A binder for this site on Holliday junction resolvase faced an awkward chemical problem. Aliphatic and aromatic side chains lay across a set of strands, bordered by loops, helices and several basic residues. Covering such a surface meant burying the greasy parts without stranding polar groups away from water. The binder was a nanobody, numbered here sequentially along its chain and not by an antibody scheme, and the target is numbered sequentially too. All structures and effects on binding were computational judgments, and none was measured.

The target sequence was: MTKTPSYVLGRAREHSLRYKLIREGWFCIRCQGSAGGMPSANIKPVDLIAVRKGAVSFIQVSKRLNDISDEERKELRRLGRKYGARPVIAYKIGNDWMMKSIR

The starting nanobody was: EVQLQESGGGLVQAGGSLRLSCAASGSISSIKILGWYRQAPGKQREVVAVILSGGITAYVDSVKGRFTISRDNAKNTVYLQMNSLKPEDTAVYYCNVLSGPNGGGGEWGKGTLVTVSS

In silico complex, binder last:
């Protein structure tokens, strides 16, 4: 059983993907979650908002695809529909980022 | 098609404040995501803050706690309140749409220059 602080690892993954997307020509902003109910926390489970060629994506970043529950996927889809954004799960296989649209 | 015009830039001392305005030629009430961007000399244009319909906001780390994006649908205007300005905030600031079936990123305006002196 591991005690690795998951929030530290998750934040590092979010930054890594954000920098990758920026290098690829995306406008990309990290949606910081916050204890205490800051406005950006109301968009959970969205970790990144990315924009390219007129498309907006709401990206949830995960270690593995199957770590994202059905309820989280439903909420990500709902937010995508509400705001006109593509709901996307980003995860890694080895060193490669994978992007799955879950519309 | 909604045209956006930026204003409110100027020369300001470090630690000072400015309020930028983005006036739309038509209604912004149906626009899901609006944002402010900036482009410093020799750098790529970057998003600084976004505001979603319903008032949800998000900021890049370098401005969080200092900048506040807001929108006034009755005036068809988006604002960026910039406090505690630093020389690294010097840039041309732009607003644009970021959402939905109307496409992200309308045509870029001329922007409004913010110069922060030490």
């Amino acid at each position: 059983m591991t005690k690795t602080p998951s929030y530290v690892l998750g934040r590092a993954r979010e930054h890594s993907l954000r920098y990758k997307l920026i290098r690829e020509g995306w406008f990309c902003i990290r949606c910081q979650g916050s204890a205490g109910g800051m406005p950006s926390a109301n968009i959970k489970p969205v970790d990144l908002i990315a924009v390219r060629k007129g498309a907006v994506s709401f990206i949830q970043v995960s270690k593995r695809l199957n770590d994202i529950s059905d309820e989280e996927r439903k909420e990500l889809r709902r937010l995508g529909r509400k705001y006109g954004a593509r709901p996307v799960i980003a995860y890694k296989i080895g060193n490669d980022w994978m992007m799955k649209s879950i519309r | 098609e909604v045209q956006l015009q930026e204003s409110g830039g100027g020369l300001v001392q470090a630690g000072g404040s400015l309020r930028l305005s983005c006036a739309a030629s038509g209604s912004i009430s149906s626009i899901k995501i609006l944002g402010w961007y900036r482009q410093a000399p020799g750098k790529q244009r970057e998003v600084v803050a976004v505001i979603l319909s319903g008032g949800i906001t998000a900021y890049v780390d370098s401005v969080k706690g200092r900048f506040t994006i807001s929108r006034d649908n009755a005036k068809n205007t988006v604002y960026l309140q910039m406090n505690s300005l630093k020389p690294e905030d010097t840039a041309v600031y732009y607003c644009n749409v970021l959402s939905g079936p109307n496409g992200g990123g309308g045509e870029w305006g001329k922007g409004t220059l913010v110069t922060v002196s030490s």

In the starting model, binder framework residues Y37, R45 and W108 gathered around target F27, while V60 lay against target I29 and D61 formed a salt bridge with target R30. The binder's CDR1 and CDR2 loops reached target I43, F58, K82 and Y83, and L98 in CDR3 met target V51. Each trial was compared with the parent sequence, meaning the best design up to that point.

The first trial made Y59R in CDR2, where the tyrosine only grazed target I29 and R30. With this mutation, predicted affinity slipped, and the parent was kept. The variant could not be placed reliably on the target. A positive charge near target R30 may have been unwelcome, though no dependable structure supported that idea.

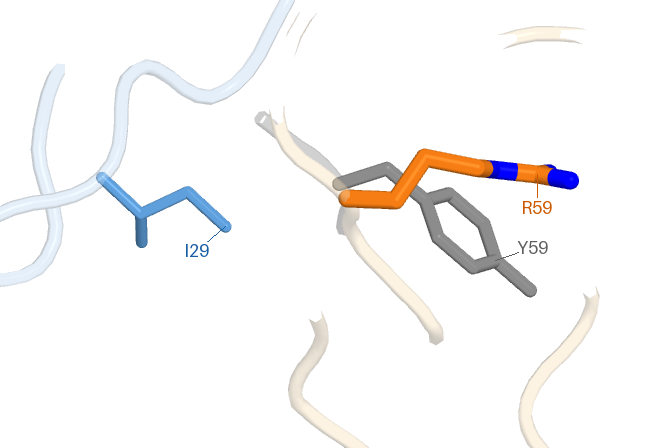
Y59R is laid onto the parent's pose near target I29, with the old side chain gray, the new one orange and target residues blue. The close-ups each come from a single predicted structure, whose polar contacts are dashed; the text follows the consensus of the predictions, so the two can differ.

Next came G103P in CDR3, at a glycine that brushed target G54. The variant gained predicted affinity and became the parent. The proline rested against target G54, A55 and V56, and its backbone formed a hydrogen bond with that of G54. Binder I56 also picked up target A41. Proline restricts backbone rotation, so it plausibly steadied this glycine-rich loop while adding nonpolar surface.

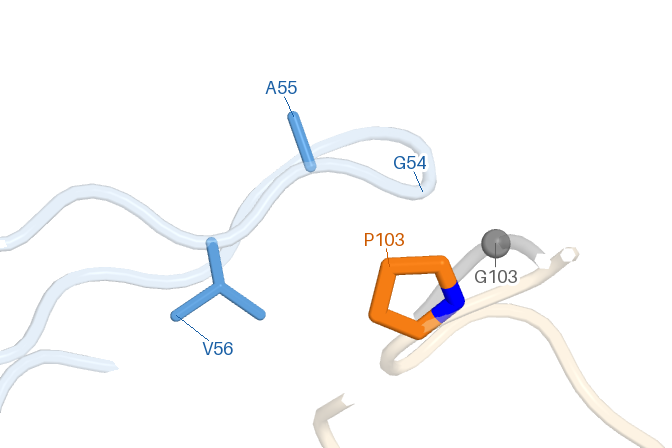
G103P is shown with target G54, A55 and V56.

Two positions along, G105Q replaced a glycine that had no lasting contact with the target. The computed verdict was greatly reduced binding, so the parent stayed. The glutamine found no partner either, and binder Y37 and W108 lost target F27. In this version of CDR3, the side chain may have disturbed the neighboring framework contacts without offering anything in return.

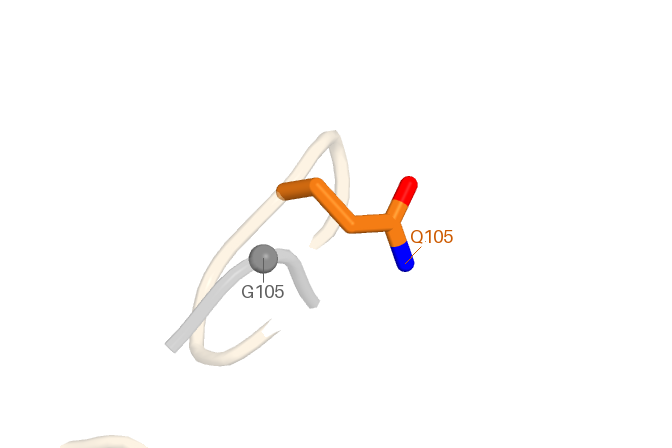
G105Q is shown with the parent laid onto the new pose and no target residue close enough to draw.

S53R changed a CDR2 serine that lightly touched target Y83. Against the parent, the variant lost heavily on predicted affinity. The arginine merely skimmed target K82 and Y83. Binder K32 lost its hydrogen bond to the K82 backbone, and binder I33 left target F58 and Y83 for V56. Despite small gains elsewhere, the long cation seemed to have pried CDR1 from its seat.

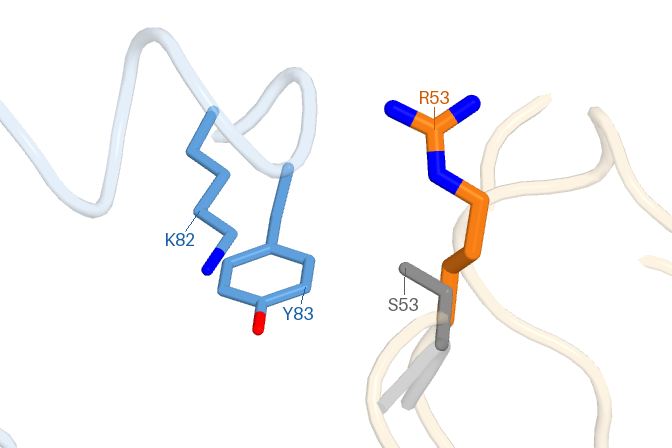
S53R is shown beside target K82 and Y83.

P103E replaced the proline that lay along target G54, A55 and V56. It scored as a loss in predicted binding and was dropped. The glutamate made no steady contact and the pose shifted, separating binder K32 from target K82 and Y83, and binder I33 from target F58. A flexible, charged side chain apparently could not supply the proline's rigidity or nonpolar fit.

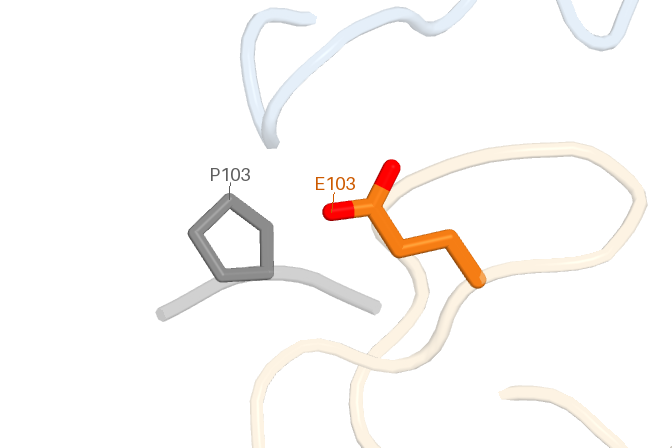
P103E is shown with the parent laid onto the new pose and no target residue within drawing range.

The following trial combined I33M/S53R/G105Q. In CDR1, I33 had leaned on target F58 and Y83, while S53 grazed Y83 and G105 had no regular partner. With these mutations, predicted affinity fell sharply, and no trustworthy pose emerged. S53R and G105Q had each hurt this parent alone, so the result said little about the methionine.

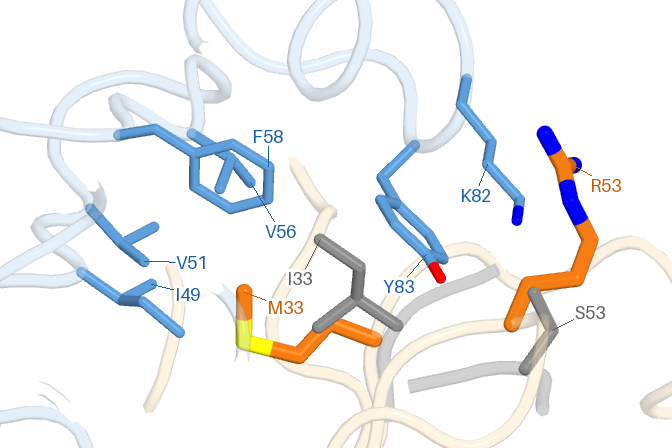
I33M and S53R are shown with target residues including V56, F58, K82 and Y83.

K32V/I56Y/A58Q altered both CDR1 and CDR2. K32 had bonded to the target K82 backbone and lain against Y83, I56 had met target A41 and I43, and A58 had touched target I29 and C31. The variant lost a great deal of predicted affinity, and its placement was uncertain. Valine could not offer the lysine's side-chain hydrogen bond, and the larger residues may have crowded the interface, but their effects could not be separated.

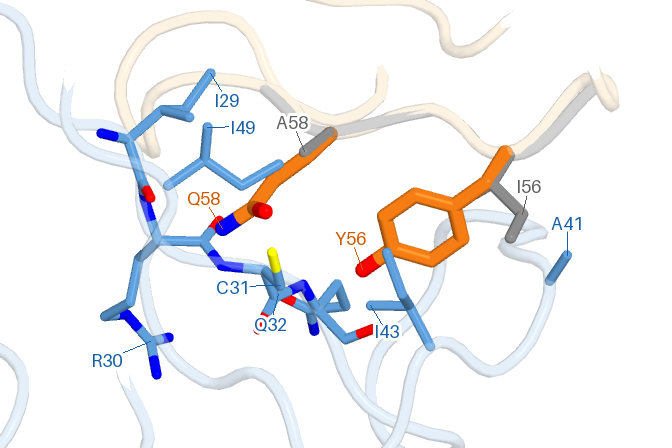
I56Y and A58Q are laid onto the parent's pose near target I29, C31, A41 and I43.

K32R/S99R changed the same lysine, still engaged with target K82 and Y83, along with a CDR3 serine at the fringe of target V56 and Y83. The modelled verdict was much weaker binding. In a shifted pose, R32 bonded to the target G84 backbone, and R99 only brushed target V51 through G54. Binder L98 gained target F27, but I33 lost target F58 and Y83, and I56 lost target A41. The arginines appeared to have cost more in nonpolar contact than they recovered.

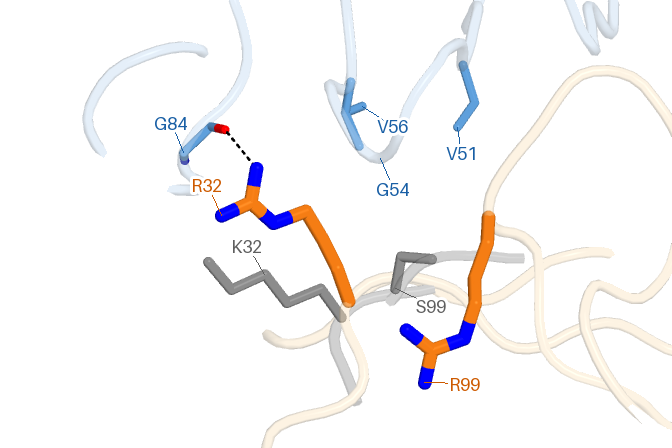
K32R and S99R are shown with target V51, G54, V56 and G84, with the parent laid onto the new pose.

V50I/L52Y/Y59D fell entirely within CDR2. V50 had sat against target I29, L52 against target I43 and Y83, and Y59 at the edge of target I29 and R30. The variant trailed the parent badly on predicted affinity and had no dependable pose. Enlarging residues already in contact may have overfilled the space. Any attraction between the aspartate and target R30 was not enough to rescue the combination.

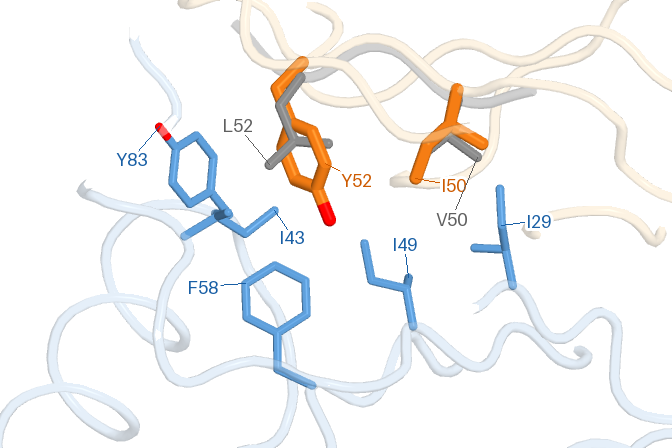
V50I and L52Y are shown with target I29, I43, I49, F58 and Y83.

L52F/L98E/P103T replaced the binder's contacts with target I43 and Y83, with V51, and with G54 through V56, respectively. The prediction was a loss. The nanobody docked differently, with F52 against target F27, I29, I49 and V51, E98 against F27, and T103 unengaged. The phenylalanine's new partners therefore reflected a different binding mode, and no single mutation could be blamed.

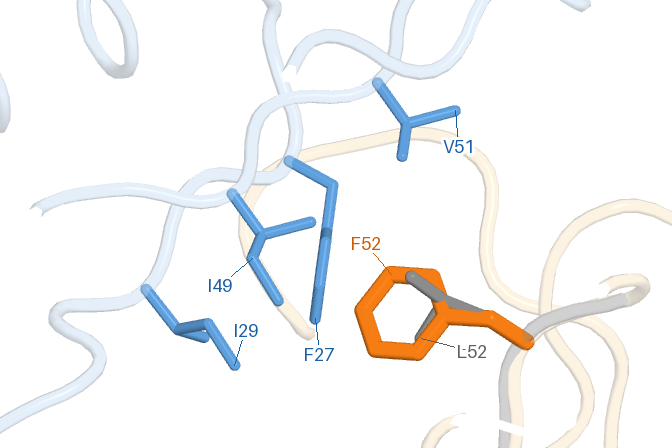
L52F is shown with target F27, I29, I49 and V51, with the parent laid onto the new pose.

I33M/G104R paired a change at the isoleucine touching target F58 and Y83 with one at a CDR3 glycine that skimmed target F27 and V51. Here predicted affinity climbed steeply, and the variant became the parent. M33 retained both aromatic partners and added target V56, while R104 made no steady contact. Methionine's longer, unbranched chain plausibly fitted this hydrophobic patch better. The arginine could still have helped by reshaping CDR3, so the credit belonged to the pair.

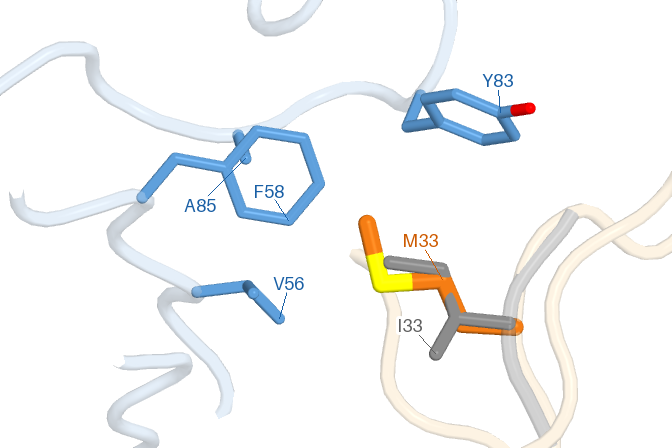
I33M is shown with target V56, F58, Y83 and A85.

I31V/P103G/G105Q changed CDR1 and CDR3 at positions that had no steady target contact in this parent, since the proline had by now lost its earlier hold. The variant gained predicted affinity and was carried forward. V31 and G103 remained unengaged, but Q105 formed hydrogen bonds to the backbone of target R52, G54 and A55 and lay against K53. An amide can both donate and accept hydrogen bonds, which suits an exposed turn. G105Q had been harmful earlier, so its setting evidently mattered. Restoring glycine at 103 may have let the loop reach the turn, although M33, R104 and V31 also differed from that single-mutation trial.

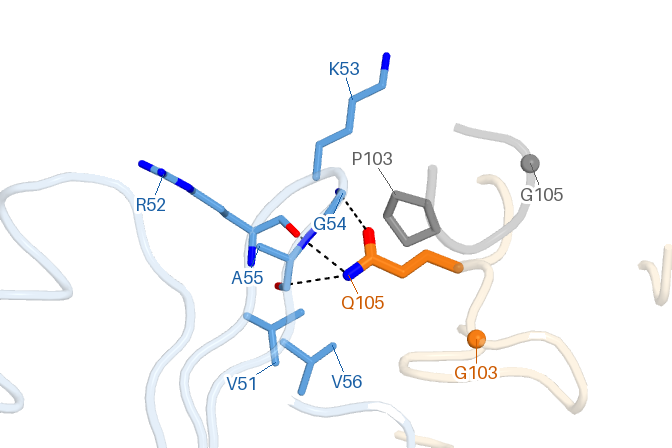
P103G and G105Q are shown with target V51 through V56, with the parent laid onto the new pose.

K32Y/Q105L replaced that glutamine and the lysine, which now simply rested on target Y83. The computed verdict was sharply reduced binding, and the parent stood. Y32 spread across target K82, Y83 and G84, but binder M33 lost Y83, and L105 only grazed target G54. Leucine cannot make the amide's hydrogen bonds, which was a likely cost, and the tyrosine may also have displaced its neighbor.

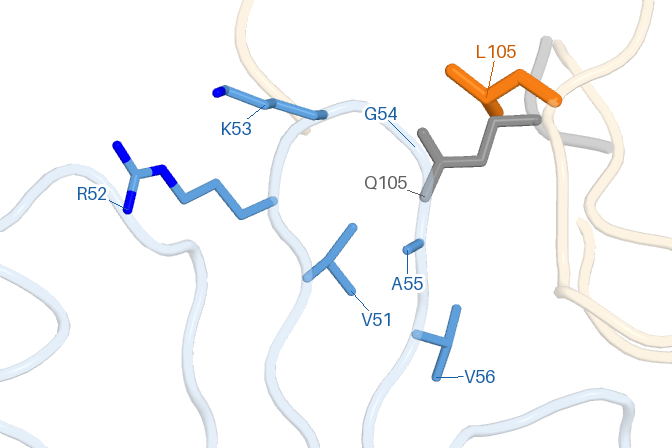
Q105L is shown beside target V51 through V56.

G54L/L98I changed a CDR2 glycine just touching target Y83 and the CDR3 leucine seated on target V51. Against the parent, it lost by a wide margin on predicted affinity and could not be docked with confidence. Glycine permits backbone angles that leucine disfavors, and isoleucine branches closer to the backbone than leucine does. Either could have distorted a loop.

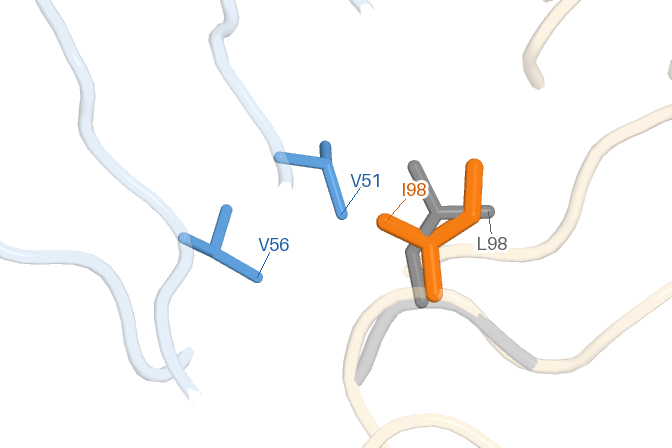
L98I is laid onto the parent's pose near target V51 and V56.

Y59F removed just the hydroxyl from the tyrosine bordering target I29 and R30. It scored as a predicted loss and was set aside. The ring kept the same faint contacts, while binder V50 lost target I29 and framework K64 gained a hydrogen bond to target Q32. These contacts did not clearly explain the result. Since Y59R had also fared worse, the tyrosine may have supported the binder's local structure.

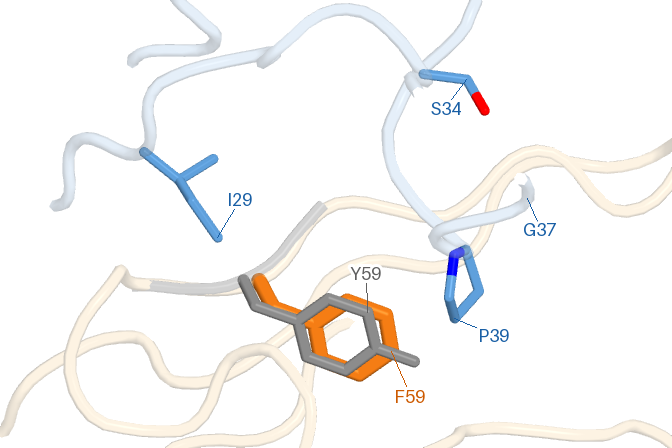
Y59F is shown with target I29, S34, G37 and P39.

S53Y/I56V changed the serine at the edge of target Y83 and the isoleucine then lying against target N42 and I43. With these mutations, predicted affinity dropped steeply. Y53 pressed against target Y83 and made a backbone hydrogen bond to it, while V56 met target A41 and I43. Farther away, binder Q105 lost its bonds to target R52 and A55, and binder V47 lost target C28. As with S53R, bulk at 53 may have unsettled the wider interface, though the valine could have contributed.

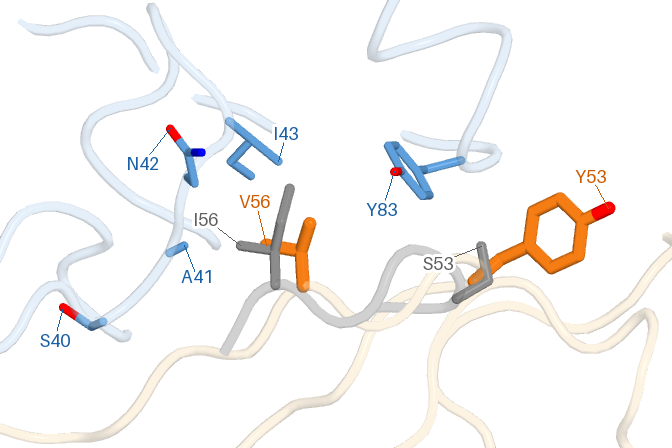
S53Y and I56V are shown with target A41, N42, I43 and Y83.

L52N put a polar residue of similar size in place of the leucine spanning target I43 and Y83. The variant lost much of its predicted affinity and had no credible pose. An amide is costly to bury without hydrogen-bond partners, so this position probably depended on leucine's hydrophobic surface.

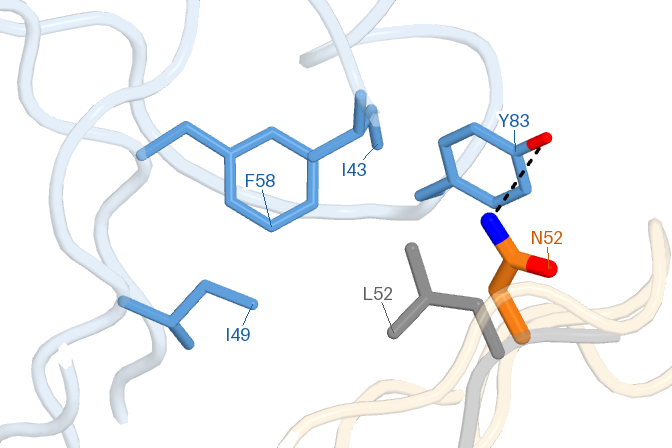
L52N is shown with target I43, I49, F58 and Y83.

The best design overall was the parent established by I31V/P103G/G105Q. It differed from the start by I31V/I33M/G104R/G105Q, with position 103 back at glycine. It had a confidently modelled interface and was predicted to bind far better than the starting nanobody.

Its sequence was: EVQLQESGGGLVQAGGSLRLSCAASGSISSVKMLGWYRQAPGKQREVVAVILSGGITAYVDSVKGRFTISRDNAKNTVYLQMNSLKPEDTAVYYCNVLSGPNGRQGEWGKGTLVTVSS

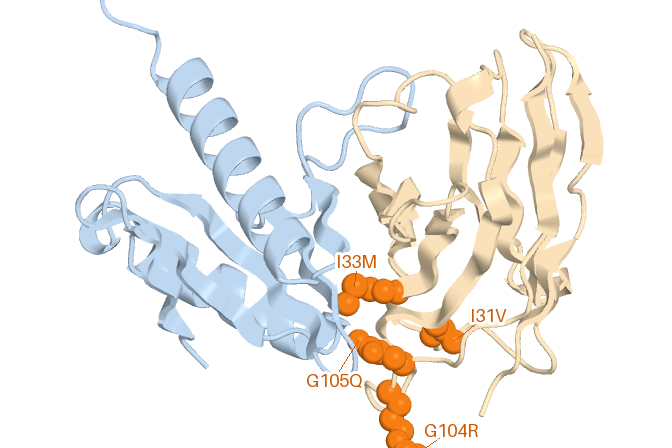
The final complex is shown with the target pale blue, the binder pale orange and the side chains that differ from the start as orange spheres.

The predictions favored a binder that covered this target's hydrophobic surface with closely fitting side chains. Binder Y37, R45, V47 and W108 surrounded target F27, and the compact, nonpolar V47, V50, A58 and V60 covered target I29. Binder L98 met target V51, and I56 met target N42 and I43. The best models also had a flexible methionine at 33 against target V56, F58 and Y83, and a medium-sized aliphatic leucine at 52 between target I43 and Y83.

At the margins, the predictions favored polar groups that reached the target's backbone. Binder S99 bonded to target Y83, and Q105 to the turn from target R52 to A55, given a CDR3 able to present it. They also favored keeping lysine at binder position 32, a small residue at 53 and tyrosine at 59. The changes to avoid were a polar residue at 52, bulk at 53, and probably loss of the amide at 105, along with any new local contact that came at the expense of the hold on target F27, F58 or Y83.